The target was a NUDIX hydrolase from Candidatus Saccharibacteria.

Target sequence: MKTFTRSEPTTVTPVGERFKQSVVVKHFQTDDGLTHEFTTFFAEDSCAAPVIALTSEGKVVMVYQFRAGPEAWLYDFPSGAALPGEDPEVAARRELAEETGYVPGAMHYLGDCHENGYINGKSPVFLATDCTYDPQVKQLDQTERDQGAQTRLVSIDELFTIAKNGELCLAGPFALAFEYLNNRRQEES

Starting minibinder sequence: SFFGGLGKMTKEQQEQLFERQIQIAEAFIIANQIPGAEKYLADLEELRKILGDAKEFDEKFLEFLNDLVDNAMTPDQSRSLLLQLVMAQN

The two are predicted to dock like this:
């Protein structure tokens, strides 16, 4: 099995005026002495923190919105980019509140998921439990309003059906939460 | 190269990569009904004329992407296109 060690150079090219939309060309040296070049996307410090949020009644808090790429209405877990210097758990709490109005009673870190082998950064996934609704903290941005973003409460069984039917926009967070969700739905049956 | 080194590629391999980058951008513009598509498709045809000059191609392709991303795309569209281009590069 090859060992990869990061080597020089690293080239960063911003594309457009938006921060974090950078093309990053990286080099690695393998233990056979060869150097390999890979092109990657996003700034290397990128972080998006999805959250699986359950109400105290055991309903899962989902966002349902139009996604222009697949041209379909899909379900998502609340998520968003961490601000510079922001703790990912703080980002997850803030994005859950802003997108849905829900405030967690407790938060658990479930691990990191990865969207694509050429995307930089990390997606730490959180489980939020005993979530309660406070409409004063909900604050959709213009893009979310333009996508028709709605909060939908679904049962855990419904979430499993959504995932099985390919209606879940990003499946990585579901995989990390699978054991917890599956155990919880069996206890409630 | 897509903003990286062209190190071990032959000139023919470089030109094939550049053509693939153009084709990905063309398909994306058409499939997503990007506003101003006629202009952007014409810009891509001009890029096709300089496949043999890697430095000029890279500079002009970056200029094209900056214009397209900033003036005609949503954030989700720009992310999707740029990721497709990155994947094709590797």
């Amino acid at each position: 099995m090859k060992t990869f060690t990061r080597s020089e150079p690293t080239t960063v090219t911003p594309v457009g005026e938006r921060f974090k939309q950078s093309v990053v060309v990286k080099h690695f040296q393998t233990d056979d002495g060869l150097t390999h070049e890979f092109t990657t996307f996003f700034a290397e410090d990128s972080c998006a923190a999805p959250v699986i949020a359950l109400t105290s009644e055991g309903k899962v808090v989902m966002v349902y919105q139009f996604r222009a790429g697949p041209e379909a209405w899909l379900y998502d877990f609340p998520s968003g980019a961490a601000l510079p210097g922001e703790d990912p758990e703080v980002a997850a709490r803030r994005e859950l509140a802003e997108e849905t109005g829900y405030v967690p009673g407790a938060m658990h870190y479930l691990g990191d998921c990865h969207e694509n082998g050429y995307i930089n950064g990390k997606s730490p996934v959180f489980l939020a439990t005993d979530c309660t609704y406070d409409p004063q903290v909900k604050q959709l941005d213009q893009t979310e309003r333009d996508q028709g973003a709605q909060t939908r409460l679904v049962s855990i069984d419904e979430l499993f059906t959504i995932a099985k039917n390919g209606e879940l926009c990003l499946a990585g967070p579901f995989a990390l939460a699978f054991e917890y969700l599956n155990n919880r739905r069996q206890e409630e049956s | 190269s897509f903003f990286g080194g062209l190190g071990k590629m032959t000139k023919e391999q470089q030109e094939q990569l550049f053509e693939r980058q153009i084709q990905i951008a063309e398909a994306f513009i058409i499939a997503n009904q990007i506003p101003g598509a006629e202009k952007y498709l014409a810009d891509l045809e001009e890029l096709r004329k300089i496949l043999g000059d890697a430095k000029e191609f890279d500079e002009k392709f970056l200029e094209f992407l900056n214009d397209l991303v900033d003036n005609a795309m949503t954030p989700d569209q720009s992310r999707s296109l740029l990721l497709q281009l990155v994947m094709a590069q590797n």

All structures were computer models, and every effect on binding was predicted from them rather than measured.

The first variant carried R79D, in helix 4 of the binder. In the starting design, which served as the baseline, Arg79 lay against the target's Phe41 and Phe42 and formed a salt bridge with its Glu115. The variant was a poorer predicted binder. Asp79 still touched both rings and hydrogen-bonded to the target's Gln21, but the salt bridge was gone and binder Ser78 lost its own bond to Gln21. In this setting the losses apparently outweighed the gains.

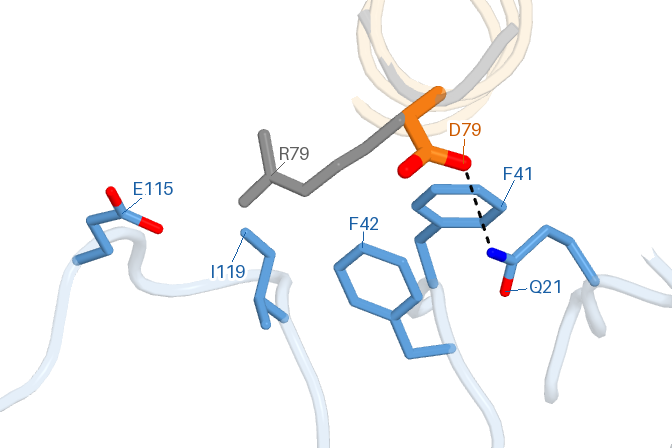
R79D near Gln21, Phe41, Phe42, Glu115 and Ile119, with the old side chain in gray, the new one in orange and the target's residues in blue. Dashes in these pictures mark polar contacts in a single prediction; the text counts only contacts that most of the models share.

N66R replaced a helix 3 asparagine that hydrogen-bonded to the backbone of the target's Gly16. The result was a far poorer predicted binder, which could not be placed reliably on the target. A bond to backbone requires a particular distance and angle, and the much longer arginine probably could not reproduce them.

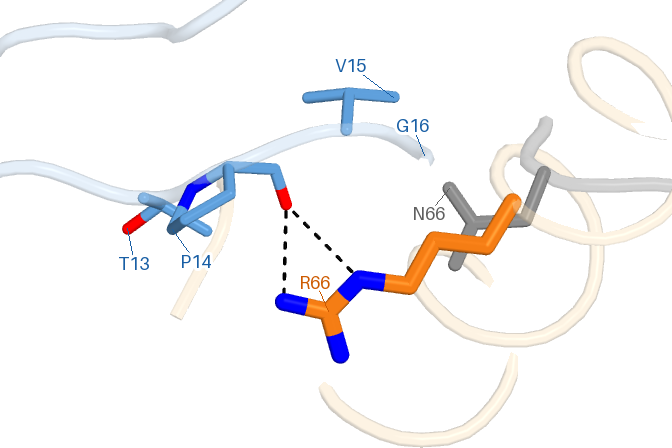
N66R beside target residues Thr13, Pro14, Val15 and Gly16.

T74A altered the loop before helix 4, where Thr74 had no consistent contact with the target. It gave a poorer predicted binder. Ala74 only grazed the target's Arg18, while binder Phe3 lost its contact with target Val23 and other contacts appeared. These shifts did not clearly explain the result.

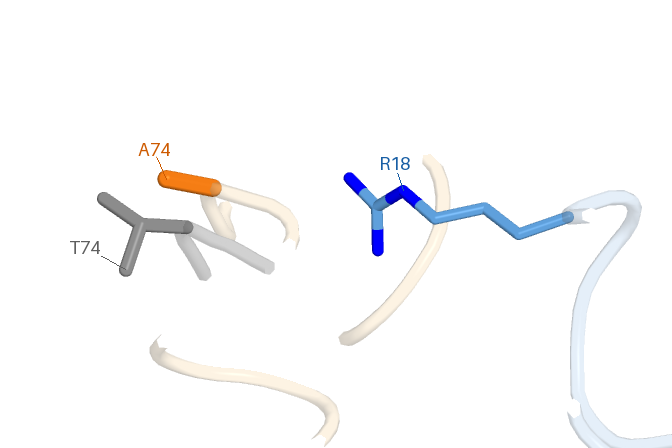
T74A with the target's Arg18.

R79G removed the side chain that reached the target's Phe41, Phe42 and Glu115. This variant was also a poorer predicted binder than the baseline. Gly79 made only faint contact with target Gln21 and Phe41, although binder Leu83 and Val86 now touched Phe41. The lost packing and salt bridge were likely costs, as was glycine's tendency to loosen a helix.

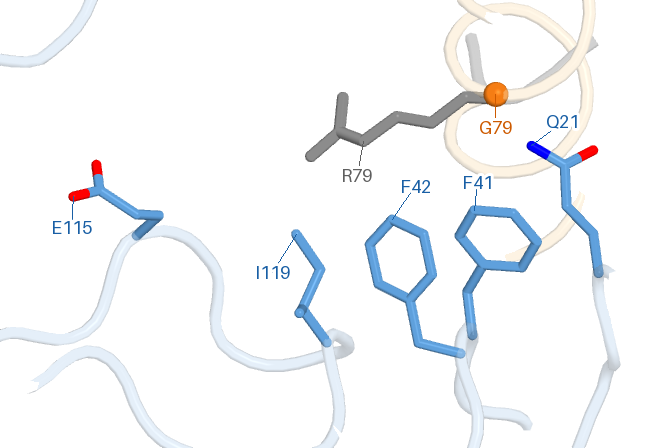
R79G among target residues Gln21, Phe41, Phe42, Glu115 and Ile119.

D76E+M87A changed both ends of helix 4. Asp76 had formed a salt bridge with the target's Arg67, and Met87 had brushed its Asn116 and Tyr118. Together the substitutions made a poorer predicted binder. Glu76 kept the salt bridge and Ala87 rested against Tyr118, so the local contacts offered no explanation, and neither substitution could be blamed alone.

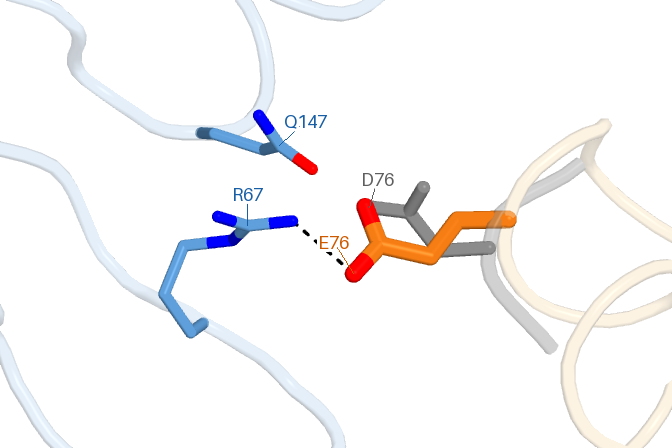
D76E with target residues Arg67 and Gln147.

In helix 3, D70L replaced an aspartate that sat against the target's Gly16 and hydrogen-bonded to the backbone of its Glu17. A much poorer predicted binder resulted, with no dependable model of the complex. Leucine cannot accept a hydrogen bond through its side chain, so it may have left the backbone of this target loop without a polar partner.

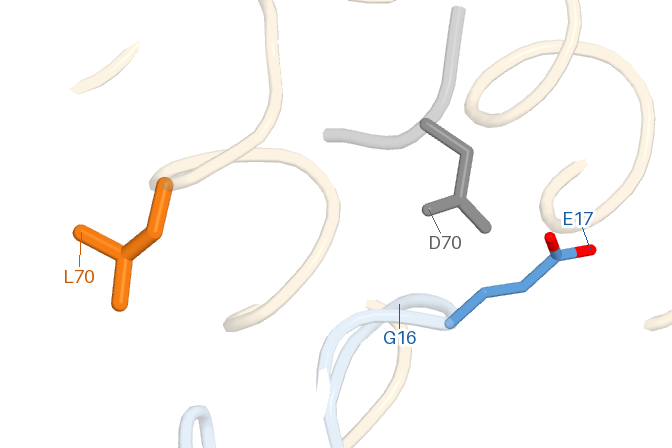
D70L overlaid on the baseline pose, beside the target's Gly16 and Glu17.

R79V put a short, branched hydrophobic residue where arginine had met the target's Phe41, Phe42 and Glu115. This was a far poorer predicted binder, and its position on the target was uncertain. Valine cannot pair with Glu115, and branching next to the backbone suits helices poorly. Both may have mattered, and nearby aromatic rings were evidently no guarantee that a hydrophobic residue would fit.

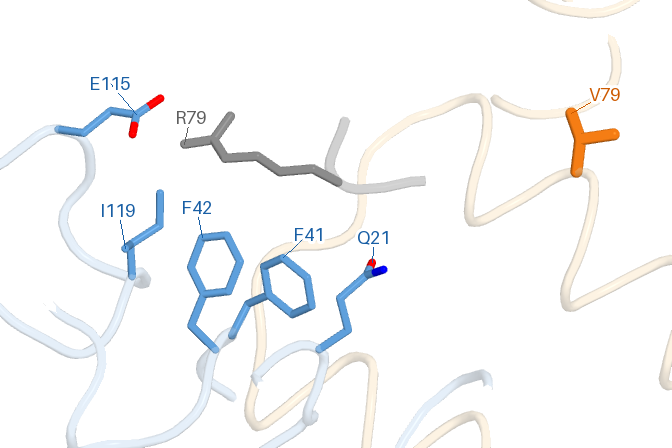
R79V overlaid on the baseline pose, near the target's Phe41, Phe42 and Glu115.

R79M+Q89N exchanged the same arginine for methionine and shortened Gln89, which lay against the target's Thr39 at the end of helix 4. The pair produced a much poorer predicted binder, for which no trustworthy binding arrangement emerged. Methionine kept much of arginine's length without its charge, and asparagine may have fallen short of Thr39, but their effects could not be separated.

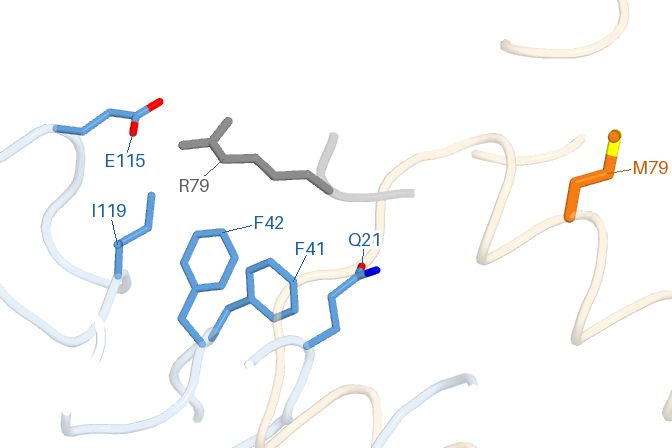
R79M superimposed on the baseline pose, with the target's Phe41, Phe42 and Glu115.

M73H changed a binder loop residue that only just reached the target's Arg18. The variant was a far poorer predicted binder and settled into no clear pose. So light a contact did not account for so large an effect. Methionine may instead have helped to shape the turn between helices 3 and 4.

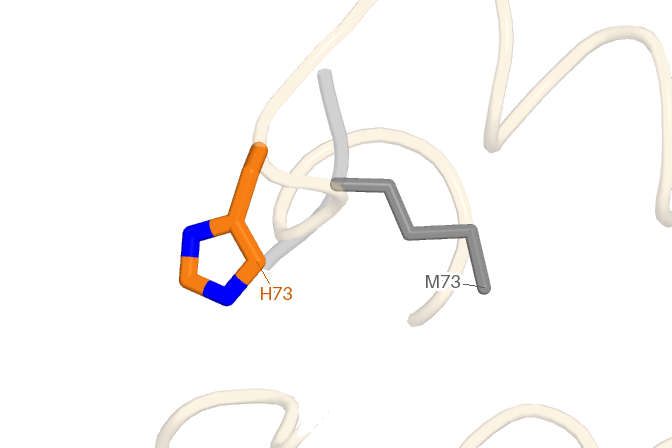
M73H overlaid on the baseline pose, with no target residue near enough to be drawn.

M87N placed a small polar side chain in helix 4, where methionine had lightly touched the target's Asn116 and Tyr118. It too yielded a much poorer predicted binder, whose contacts could not be assigned reliably. Asparagine is less favorable in a helix than methionine or alanine, and was perhaps a less suitable neighbor for the tyrosine ring. The starting design remained the baseline.

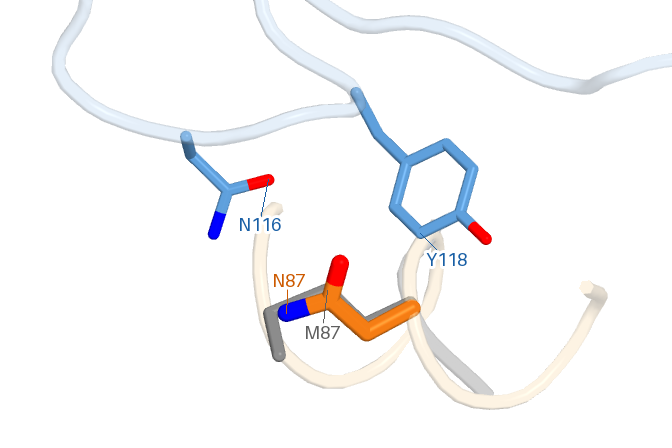
M87N beside the target's Asn116 and Tyr118.

P75E replaced the proline at the start of helix 4, which had no lasting contact with the target. This variant was a better predicted binder and became the baseline. Glu75 lay against the target's Phe19, presumably through the nonpolar stem of its side chain. A negative charge also tends to stabilize the first turn of a helix, so the benefit may have come from both the contact and the fold.

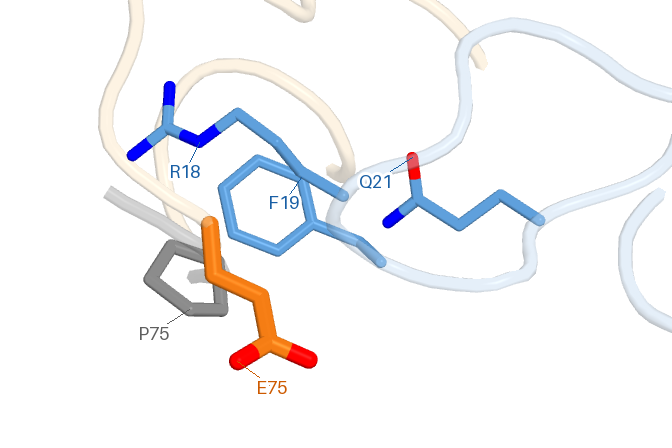
P75E with target residues Arg18, Phe19 and Gln21.

E75Y then exchanged that glutamate, resting on the target's Phe19, for an aromatic residue. Against the new baseline, it was a far poorer predicted binder. No convincing complex was obtained, so there was no sign of useful ring stacking. Tyrosine may have been too bulky for the site, and it gave up the charge at the start of the helix.

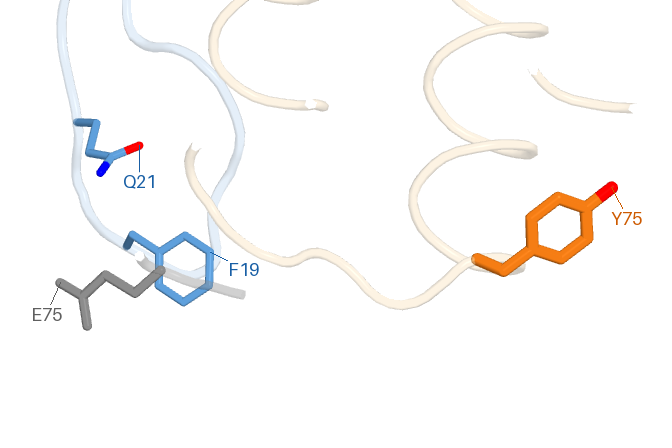
E75Y overlaid on the baseline pose, near the target's Phe19 and Gln21.

E75L+M87S altered two residues that met aromatic rings in the baseline, Glu75 at the target's Phe19 and Met87 at its Tyr118. The combination was a much poorer predicted binder, with no well-defined placement. Leucine removed the charge at the helix start and serine offered little surface to Tyr118. Either could have contributed, in keeping with the E75Y and M87N variants.

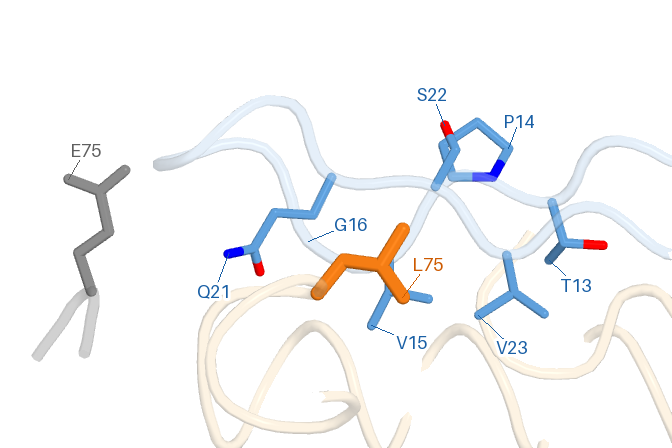
E75L superimposed on the baseline pose, with target residues Thr13 to Gly16 and Gln21 to Val23.

L62A trimmed a helix 3 leucine that leaned on the target's Thr13. This left a poorer predicted binder. Ala62 made no persistent contact with the target, probably because a methyl group could not span the gap. A close approach between the like charges of binder Asp70 and target Glu17 also disappeared, but any relief was apparently too small to compensate.

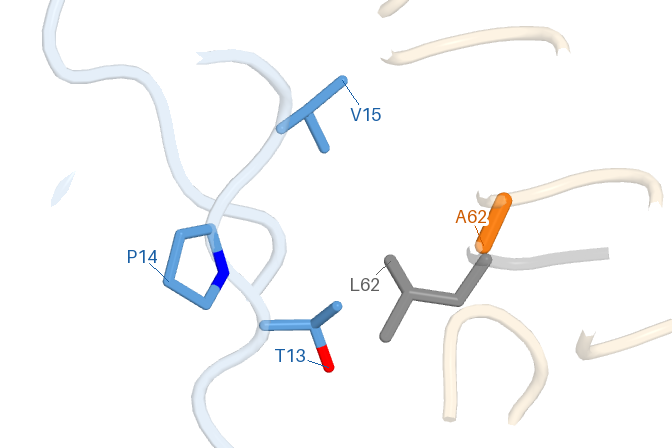
L62A beside the target's Thr13, Pro14 and Val15.

A31K+R79D combined a substitution in helix 1, where Ala31 had no regular target contact, with replacement of the arginine that met the target's Phe41, Phe42 and Glu115. The pair made a better predicted binder, and both substitutions joined P75E in the baseline. Lys31 lay against the target's Glu71 and formed a salt bridge with it. Asp79 gave up Glu115 but kept both phenylalanines and hydrogen-bonded to target Gln21, while binder Asp76 regained the salt bridge to target Arg67 seen in the starting design.

R79D alone had been unfavorable, so the new charge pair at Lys31 was a plausible source of the gain. However, A31K was never tried alone, and Glu75 was now present, so the credit could not be assigned to one substitution.

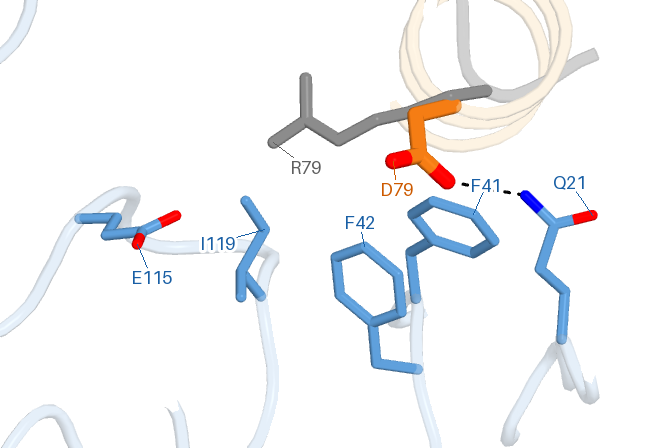
R79D, from A31K+R79D, among the target's Gln21, Phe41, Phe42, Glu115 and Ile119.

G5A added a methyl group in the binder's N-terminal loop, where the backbone of Gly5 hydrogen-bonded to the target's Glu37. The variant was about as good a predicted binder as the baseline and was not carried forward. Ala5 made the same bond, which suggested that this backbone contact could tolerate a small side chain without profiting from it.

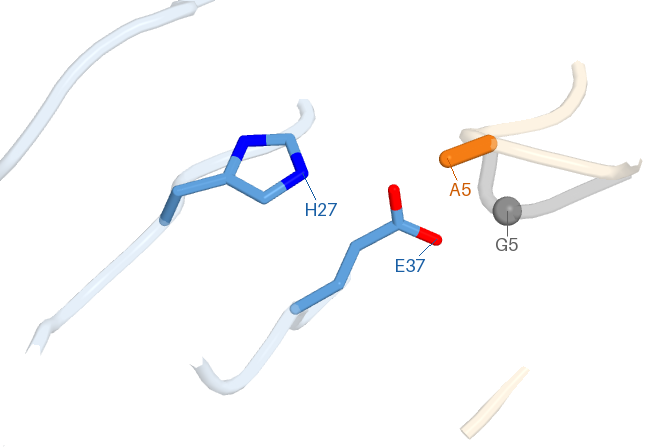
G5A near the target's His27 and Glu37.

The best design overall was A31K+P75E+R79D, a far better predicted binder than the starting design, with a confidently modelled interface.

Final sequence: SFFGGLGKMTKEQQEQLFERQIQIAEAFIIKNQIPGAEKYLADLEELRKILGDAKEFDEKFLEFLNDLVDNAMTEDQSDSLLLQLVMAQN

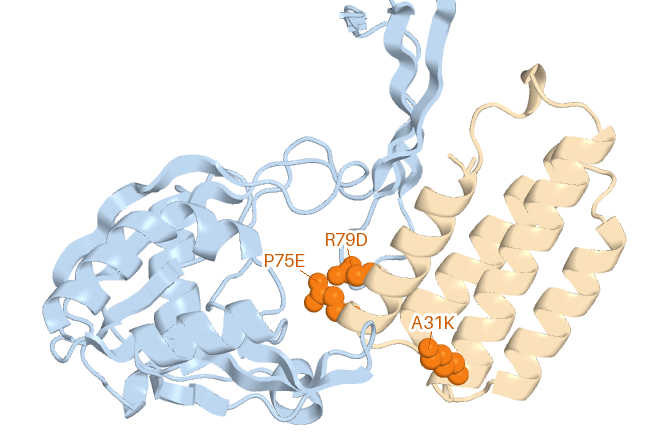
The whole final complex, with the target in pale blue, the binder in pale orange and the side chains changed by A31K+P75E+R79D as orange spheres.

Against this target, the predictions favored a nonpolar face on helix 4. Binder Leu82, Leu83 and Val86 covered a patch around the target's Phe41 that included Val15, Val23 and Ile119, although these binder positions were never varied. Larger hydrophobic side chains flanked them, with Leu62 on target Thr13 and Met87 on target Tyr118. Short polar side chains were preferred along the target's Gly16 to Arg18 loop, where binder Asn66 and Asp70 bonded to the backbone. At the binder's C-terminus, Gln89 and Asn90 hydrogen-bonded to target Thr39.

Around this core, the predictions favored complementary charges, with binder Lys31 facing target Glu71 and binder Asp76 facing target Arg67, along with glutamate at position 75 beside target Phe19. Position 79 did best with a side chain that both touched the target's Phe41 and Phe42 and made a polar contact: arginine or, in the company of Lys31 and Glu75, aspartate. The substitutions to avoid were arginine at 66, leucine at 70, tyrosine at 75, glycine or valine at 79, alanine at 62 and small polar residues at 87. The predictions also favored keeping Met73 and Thr74 in the binder's loop, even though they had made little or no contact with the target at the start.